The target is a HAD domain-containing protein from Paraburkholderia.

Target sequence: MRPTDRAVVFLGFDGVLHPVGVPAVDEAFRLIENPDLFVWRRILGRLLAPYPMIRIIVSSDWRRLFDDATLIRLLAPLATRFVGVVERAKRMGSAG

Starting binder: MSKEEKLLKKAKALGKKLKGKSFEEVKKEVEKIMDELGVDRVILKWKDGENEYYVFPLKSLEDAENFLKVYDEL

In silico complex, binder last:
């Protein structure tokens, strides 16, 4: 029995949950409806299904555009695995 | 050495620079590893209370499945 093992997936979105280059936002950076977005999300859900202990940290650039509540919604069947995001960069090239 | 042993050895080697770091620091370091390796997915495994980390960079969903088998069998 290995009851205390822990794991997390650092998860990108573009090229991972959908093909690279799929349009996702309008000029105001609001999420648009596009049937090509998140087309691979269900596949990831099936892959992780045997491992209910595995959590998700969002490493996608999408974390810079959307708050946690939105990211959780976009994860859909994976939403209960969400535990956070990698640190958000405030500005390019600045200290820290 | 088996494929499973090689994968675990690589995962431990990648995680060695993370030893003893707080989880907040680990998040930053894993992001750097992802950038350096050009991967969009990493599985991070650790044992509770030991601060030892295993980093499994994944190029595809098939790689994820293979690494999870190695993880699960340990």
């Amino acid at each position: 029995m290995r009851p205390t093992d822990r794991a997390v997936v650092f998860l990108g979105f573009d090229g991972v949950l959908h093909p690279v280059g799929v349009p996702a936002v309008d000029e105001a950076f609001r999420l648009i409806e596009n049937p090509d977005l998140f087309v691979w999300r269900r596949i990831l859900g099936r892959l992780l299904a045997p491992y209910p202990m595995i959590r998700i940290i969002v490493s996608s650039d999408w974390r810079r555009l959307f708050d946690d509540a939105t990211l959780i919604r976009l994860l859909a069947p994976l939403a209960t695995r969400f535990v956070g995001v990698v640190e958000r960069a405030k500005r390019m090239g600045s200290a820290g | 050495m088996s494929k499973e042993e090689k994968l675990l050895k690589k995962a431990k080697a990648l995680g060695k620079k993370l030893k003893g770091k707080s989880f907040e620091e680990v998040k930053k370091e894993v992001e750097k590893i992802m950038d350096e390796l050009g991967v969009d997915r990493v599985i991070l495994k650790w044992k509770d209370g030991e601060n030892e980390y295993y980093v499994f960079p994944l190029k595809s969903l098939e790689d994820a499945e293979n690494f999870l088998k190695v993880y699960d069998e340990l």

Every structure and binding outcome here is a computed prediction, not a measurement.

Trial 1 makes K28R, W46E and Y71M in the starting binder, our first working design. K28 grazes target E87, W46 lies along target R6, A7 and V8, and Y71 touches target A7. The variant is predicted to bind far worse and is dropped. The binder shifts, E46 keeps only its backbone bond to target R6, M71 moves to target I54, and binder D48 loses its salt bridge to R6. Losing either aromatic ring could contribute.

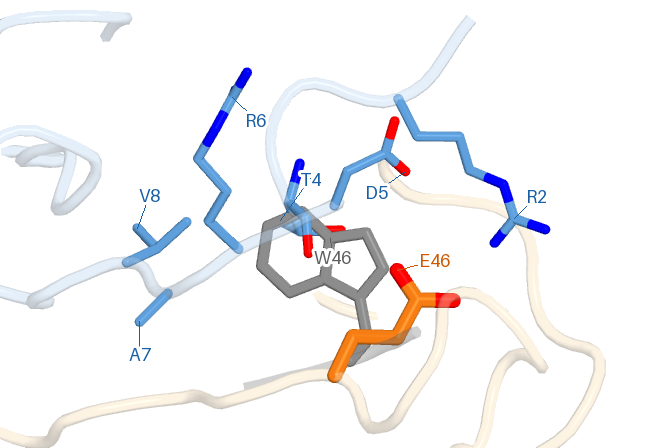
W46E beside target R6, A7 and V8, with the old side chain gray, the new one orange and target residues blue. Only one of the repeated predictions is pictured each time, with dashes for its possible hydrogen bonds; the text goes by what most predictions agree on, which may be fewer bonds.

Trial 2 tries K27E, L44I and L61Q. K27 rests on target F10 and I57, L44 on target V8 and F10, and L61 on target I43 and L47. This set is predicted to boost binding and becomes the working design. I44 retains the backbone bond to target V8, while Q61 makes only light contact. Binder F23 and V42 join E27 and I44 against target F10, so a better fit around that ring may explain the gain.

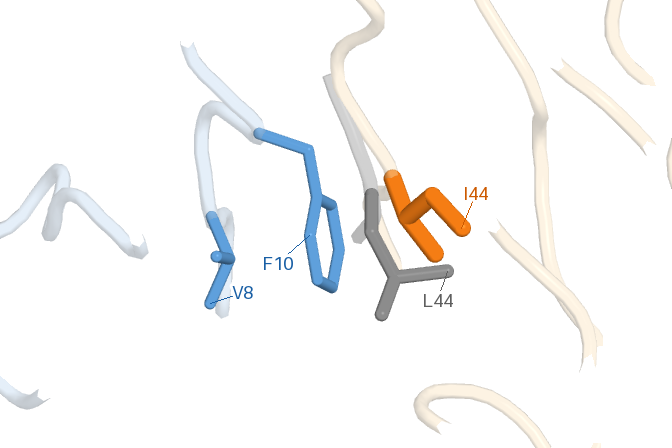
L44I with target V8 and F10.

Trial 3 combines E31A, M34L and L68Y. E31 forms a salt bridge with target R63, M34 touches target S59, and L68 sits against target L47 and Y51. The variant comes out far behind in the prediction and is discarded. No reliable complex emerges, so the lost charge and crowding by tyrosine are only possible causes.

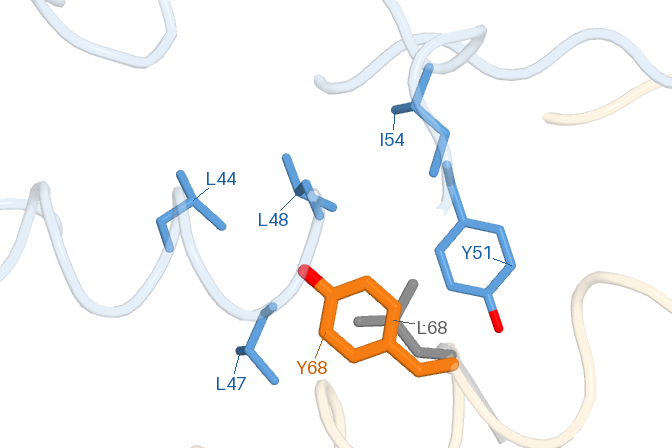
L68Y laid onto the earlier design's pose, near target L47, L48 and Y51.

Trial 4 introduces M34E, E65L and V70I. M34 meets target S59, E65 brushes target L47, and V70 has no lasting partner. We expect a much weaker binder and keep none of these mutations. Its placement is uncertain, though a charge at position 34 may be costly so near target F10.

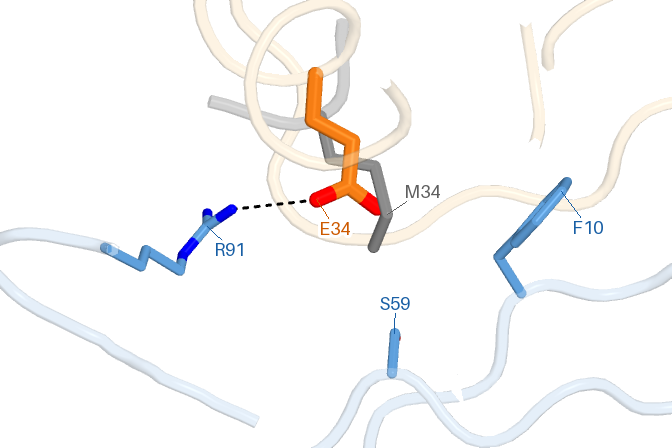
M34E near target F10, S59 and R91.

Trial 5 makes K45I, W46E and D72E. K45 pairs with target D5, W46 covers target R6 through V8, and D72 touches target Y51. The result is predicted to bind better and is adopted as the working design. I45 meets target M1 and A7, E46 forms a salt bridge with target R6, and the longer E72 hydrogen-bonds to target Y51. Each match could help. Since W46E also appears in trial 1, its companions probably matter to the loss there.

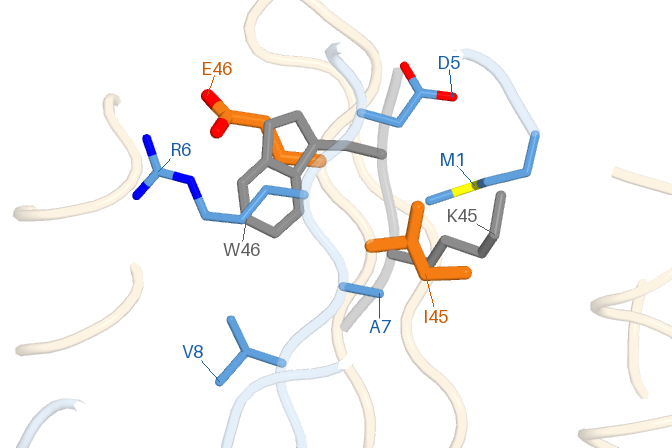
W46E and K45I beside target M1, D5, R6 and A7.

Trial 6 pairs F23L with I45M. F23 spans target R6, V8, F10 and I57, while I45 touches target M1 and A7. The pair is predicted to diminish binding greatly and is set aside. L23 has no stable contact, and M45 keeps only target A7. Leucine probably lacks the reach and broad face of the ring, although either mutation could contribute.

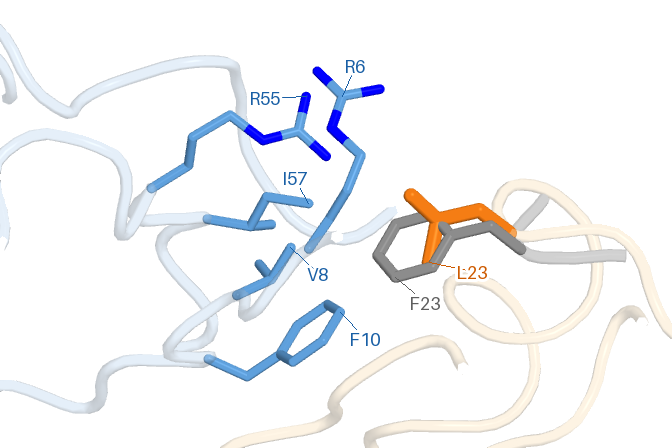
F23L among target R6, V8, F10 and I57.

Trial 7 tests M34E and I44E. M34 lies against target S59, and I44 bonds to the backbone of target V8 while touching F10. Predicted binding is far worse, so the working design stands. The variant cannot be placed reliably, plausibly because burying a carboxylate beside these nonpolar target residues strips away its water without supplying a partner.

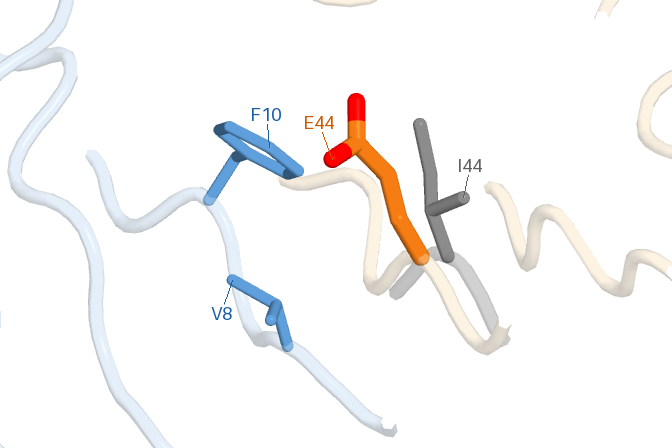
I44E laid onto the earlier design's pose, with target V8 and F10.

Trial 8 brings I45T, E50L and E72I. I45 contacts target M1 and A7, E50 has no regular partner, and E72 hydrogen-bonds to target Y51. This is expected to be a much weaker binder and is not kept. The smaller T45 loses target M1, and I72 touches Y51 but cannot hydrogen-bond to it. Binder K47 and L74 also lose bonds to target D5 and M1, suggesting a looser hold on the target's N-terminus.

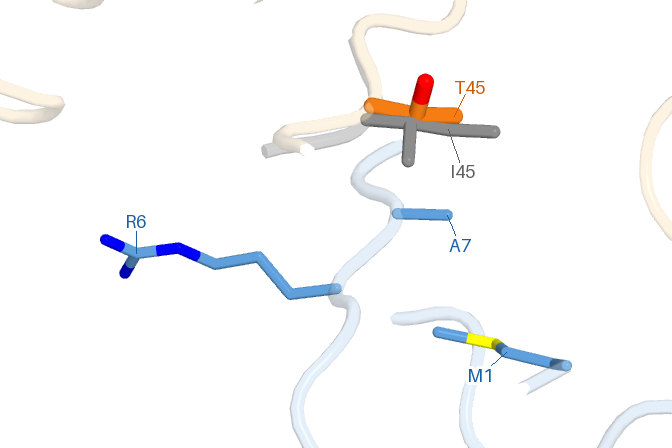
I45T near target M1, R6 and A7.

Trial 9 makes V30I, V42I and F67H. Both valines touch target F10, V30 also meets target V86, and F67 skims target I54. Predicted binding is about unchanged, and the working design stays. The isoleucines preserve the valines' contacts, while H67 makes no lasting one. There seems to be room for an extra carbon at both valine sites.

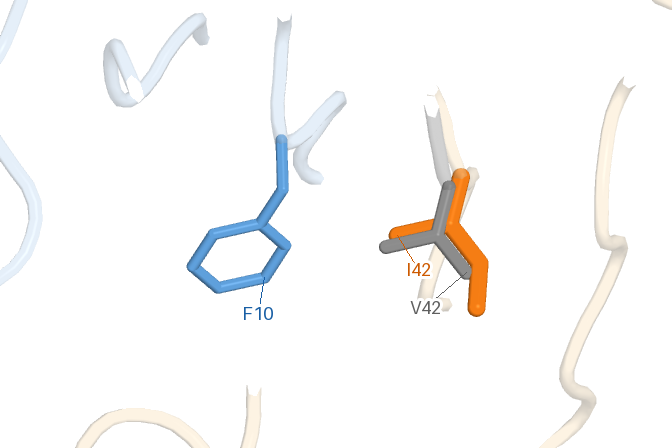
V42I beside target F10.

Trial 10 combines E27R and D48N. E27 leans on target F10 and I57, and D48 hydrogen-bonds to target T4 and D5. The variant comes out level in the prediction and is not adopted. R27 trades target F10 for a hydrogen bond to the backbone of target V85, and N48 keeps both bonds. Neither position appears to need a negative charge.

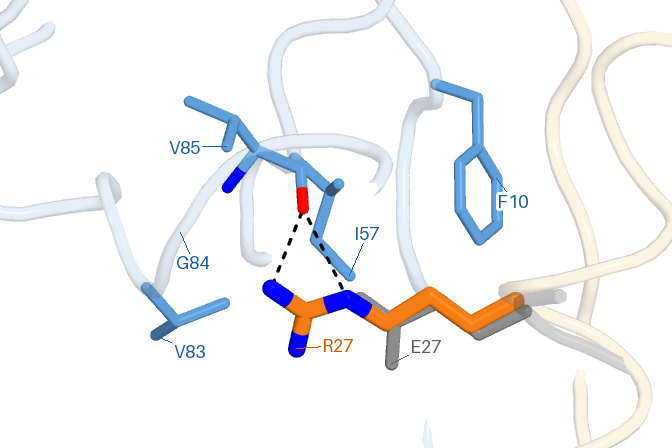
E27R with target F10, I57 and V85.

Trial 11 tries F23Y, I44V and D48N. F23 touches target R6, V8, F10 and I57, I44 pairs with the backbone of target V8, and D48 bonds to target T4 and D5. The variant is predicted to bind much worse and is dropped. Y23 now reaches target A89 and R91, while V44 and N48 make backbone bonds to target F10 and R6, as if the strand has slipped by two residues. D48N is tolerated in trial 10, making the added hydroxyl or shorter valine likelier causes.

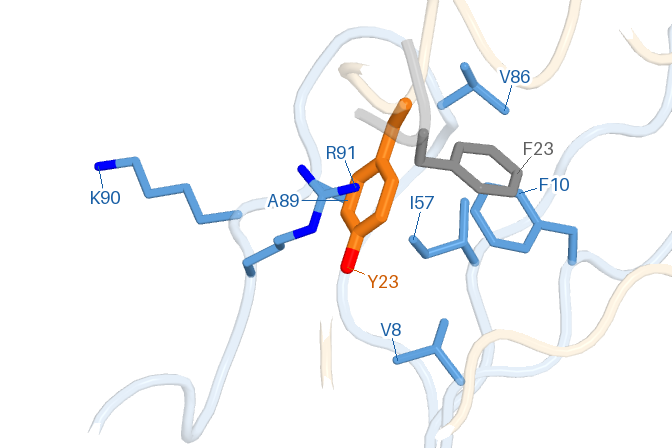
F23Y near target F10, I57, A89 and R91, with the old binder laid onto the new pose.

Trial 12 introduces E31R and Y71H. E31 forms salt bridges with target R63 and R64, and Y71 nestles among target M1, A7, Y51, M53 and I54. The pair comes out behind in the prediction and is rejected. R31 puts a positive charge near target R63, and H71 retains only target M1 and Y51. Both repulsion and reduced nonpolar contact are plausible costs.

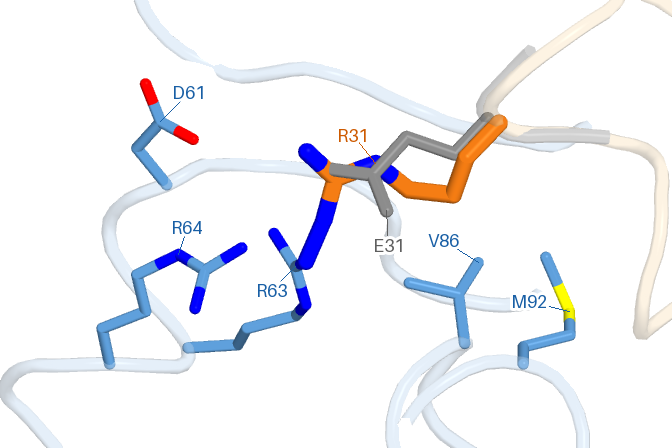
E31R beside target R63, R64 and V86.

Trial 13 makes F23D, D40S and V42F. F23 covers the patch around target V8 and F10, D40 bonds to the backbone of target G12, and V42 pairs with target F10. These mutations are predicted to diminish binding sharply, and none is kept. Without a trustworthy complex, we can only suspect that aspartate suits the oily patch poorly or that F42 crowds it.

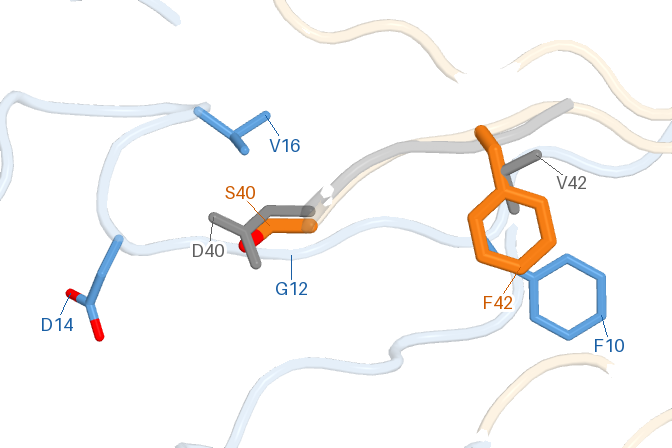
D40S and V42F near target F10, G12 and V16.

Trial 14 tests I44M, E46S and Y71I. I44 touches target F10, E46 pairs with target R6, and Y71 sits among target M1, A7, Y51 and their neighbors. A far weaker binder is expected, so the working design remains. Its contacts are unresolved, but serine cannot keep the salt bridge, and two reshaped nonpolar side chains may fit less well.

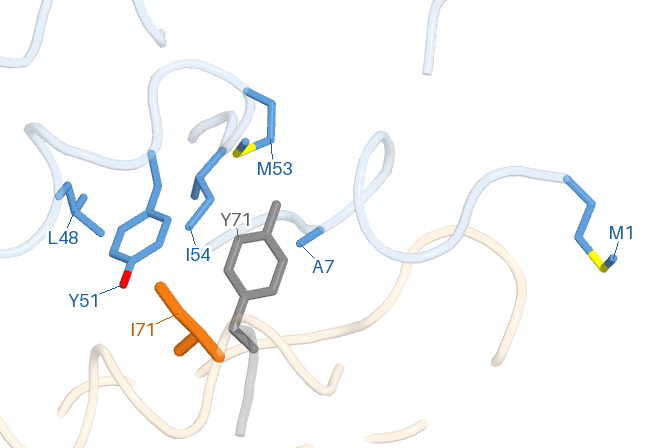
Y71I among target M1, A7, Y51, M53 and I54.

Trial 15 combines V30E, V42E and K47M. The valines flank target F10, and K47 forms a salt bridge with target D5. The variant falls far behind in the prediction and is discarded. No dependable arrangement is found. Two carboxylates around one nonpolar ring are probably unfavorable, and methionine cannot replace the lysine's charge.

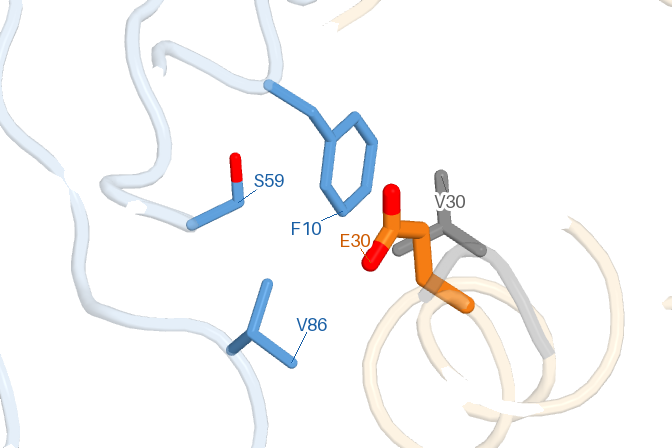
V30E with target F10, S59 and V86.

Trial 16 pairs E4L with R41G. E4 has no persistent target contact, while R41, just before the binder's strand, touches target V9, L11 and V16. This is expected to be a stronger binder and becomes the working design. L4 has no partner either and G41 makes little contact, but binder D40 gains a backbone hydrogen bond to target S59, and binder Q61 bonds to the backbone of target V16 and W40. Removing the bulky arginine may let these residues settle closer, though L4's role is not isolated.

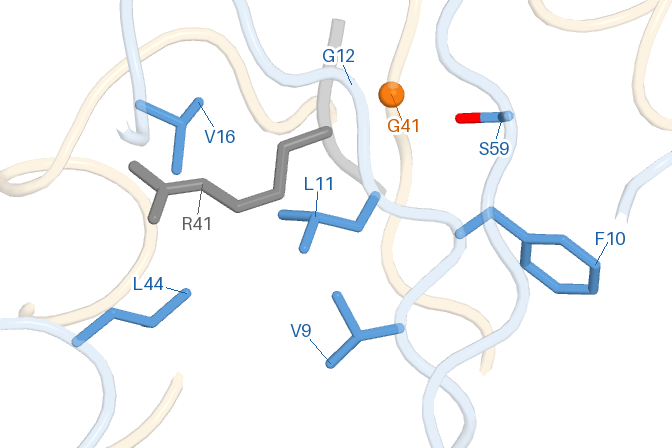
R41G near target V9, L11, V16 and S59.

Trial 17 makes K17L, I44L and K59E. K17 has no stable partner, I44 rests on target F10, and K59 grazes target D14 through V16. The variant is predicted to bind worse and is dropped. Contacts at the mutated sites look alike, but binder F23 loses target F10, and binder E31 and Q61 lose bonds to target R64 and W40. Leucine's different branching may disturb the fit, consistent with trial 2.

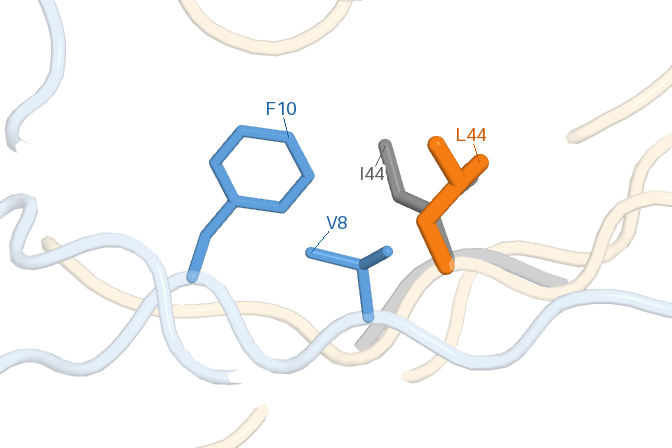
I44L beside target V8 and F10.

Trial 18 tries E27K, G41H and E46W. E27 touches target F10, G41 lightly meets target F10, G12 and S59, and E46 forms a salt bridge with target R6. The set is predicted to diminish binding greatly and is not kept. K27 adds target I57, H41 meets target V16, and W46 gives up the salt bridge. The bonds to target S59 and V16 gained in trial 16 disappear, again suggesting that bulk at position 41 interferes.

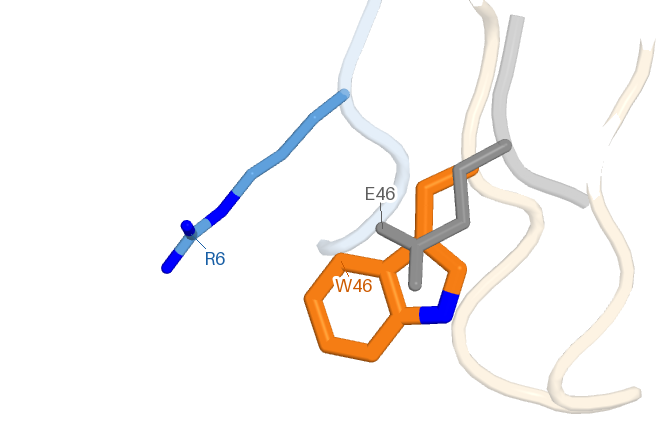
E46W with target R6.

Trial 19 combines D48N and E65Y. D48 bonds to target T4 and D5, and E65 lies against target L47. Predicted binding is essentially the same, and the working design is retained. N48 keeps only the bond to D5, and Y65 just brushes L47, suggesting that neither side chain is decisive.

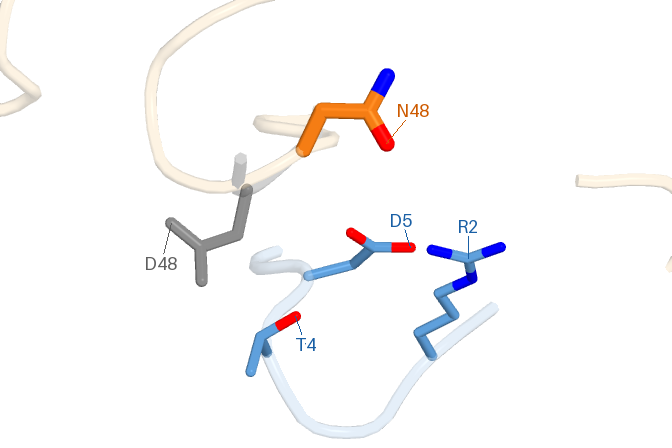
D48N near target R2, T4 and D5.

The best design is therefore the one from trial 16, predicted to bind far better than the start. It carries E4L, K27E, R41G, L44I, K45I, W46E, L61Q and D72E.

Final binder: MSKLEKLLKKAKALGKKLKGKSFEEVEKEVEKIMDELGVDGVIIIEKDGENEYYVFPLKSQEDAENFLKVYEEL

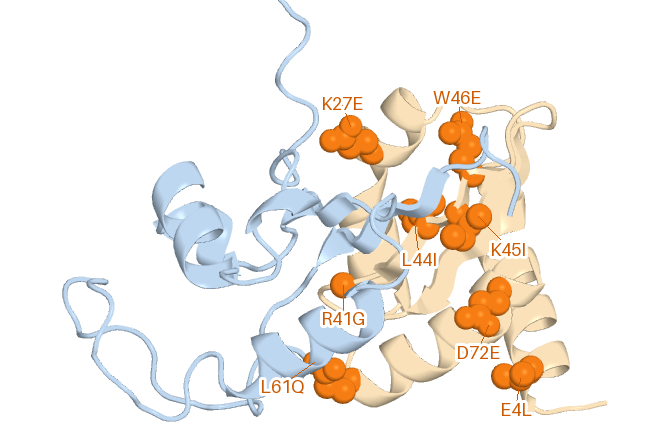
The final complex, with the target pale blue, the binder pale orange and side chains that differ from the start as orange spheres.

The predictions favor a binder whose strand pairs, through the backbone at positions 42, 44 and 46, with target F10, V8 and R6. Around target F10, they favor nonpolar side chains of particular shapes: phenylalanine at 23, isoleucine at 44, and valine or isoleucine at 30 and 42. Binder I45 and Y71 cover target M1 and A7, while binder L68 lies against target L47, L48 and Y51.

Around this core, the favored pattern has glutamates at 31, facing target R63 and R64, at 46, facing target R6, and at 72, reaching target Y51. Glycine at 41 appears to leave room for hydrogen bonds from binder D40 and Q61. Positions 27, 48 and 65 look more forgiving.

The predictions argue against acidic residues at binder positions 23, 30, 34, 42 and 44, a positive charge at 31, bulk at 41, and replacing F23 or Y71. Because every trial changes several residues, these preferences are inferred from patterns across trials.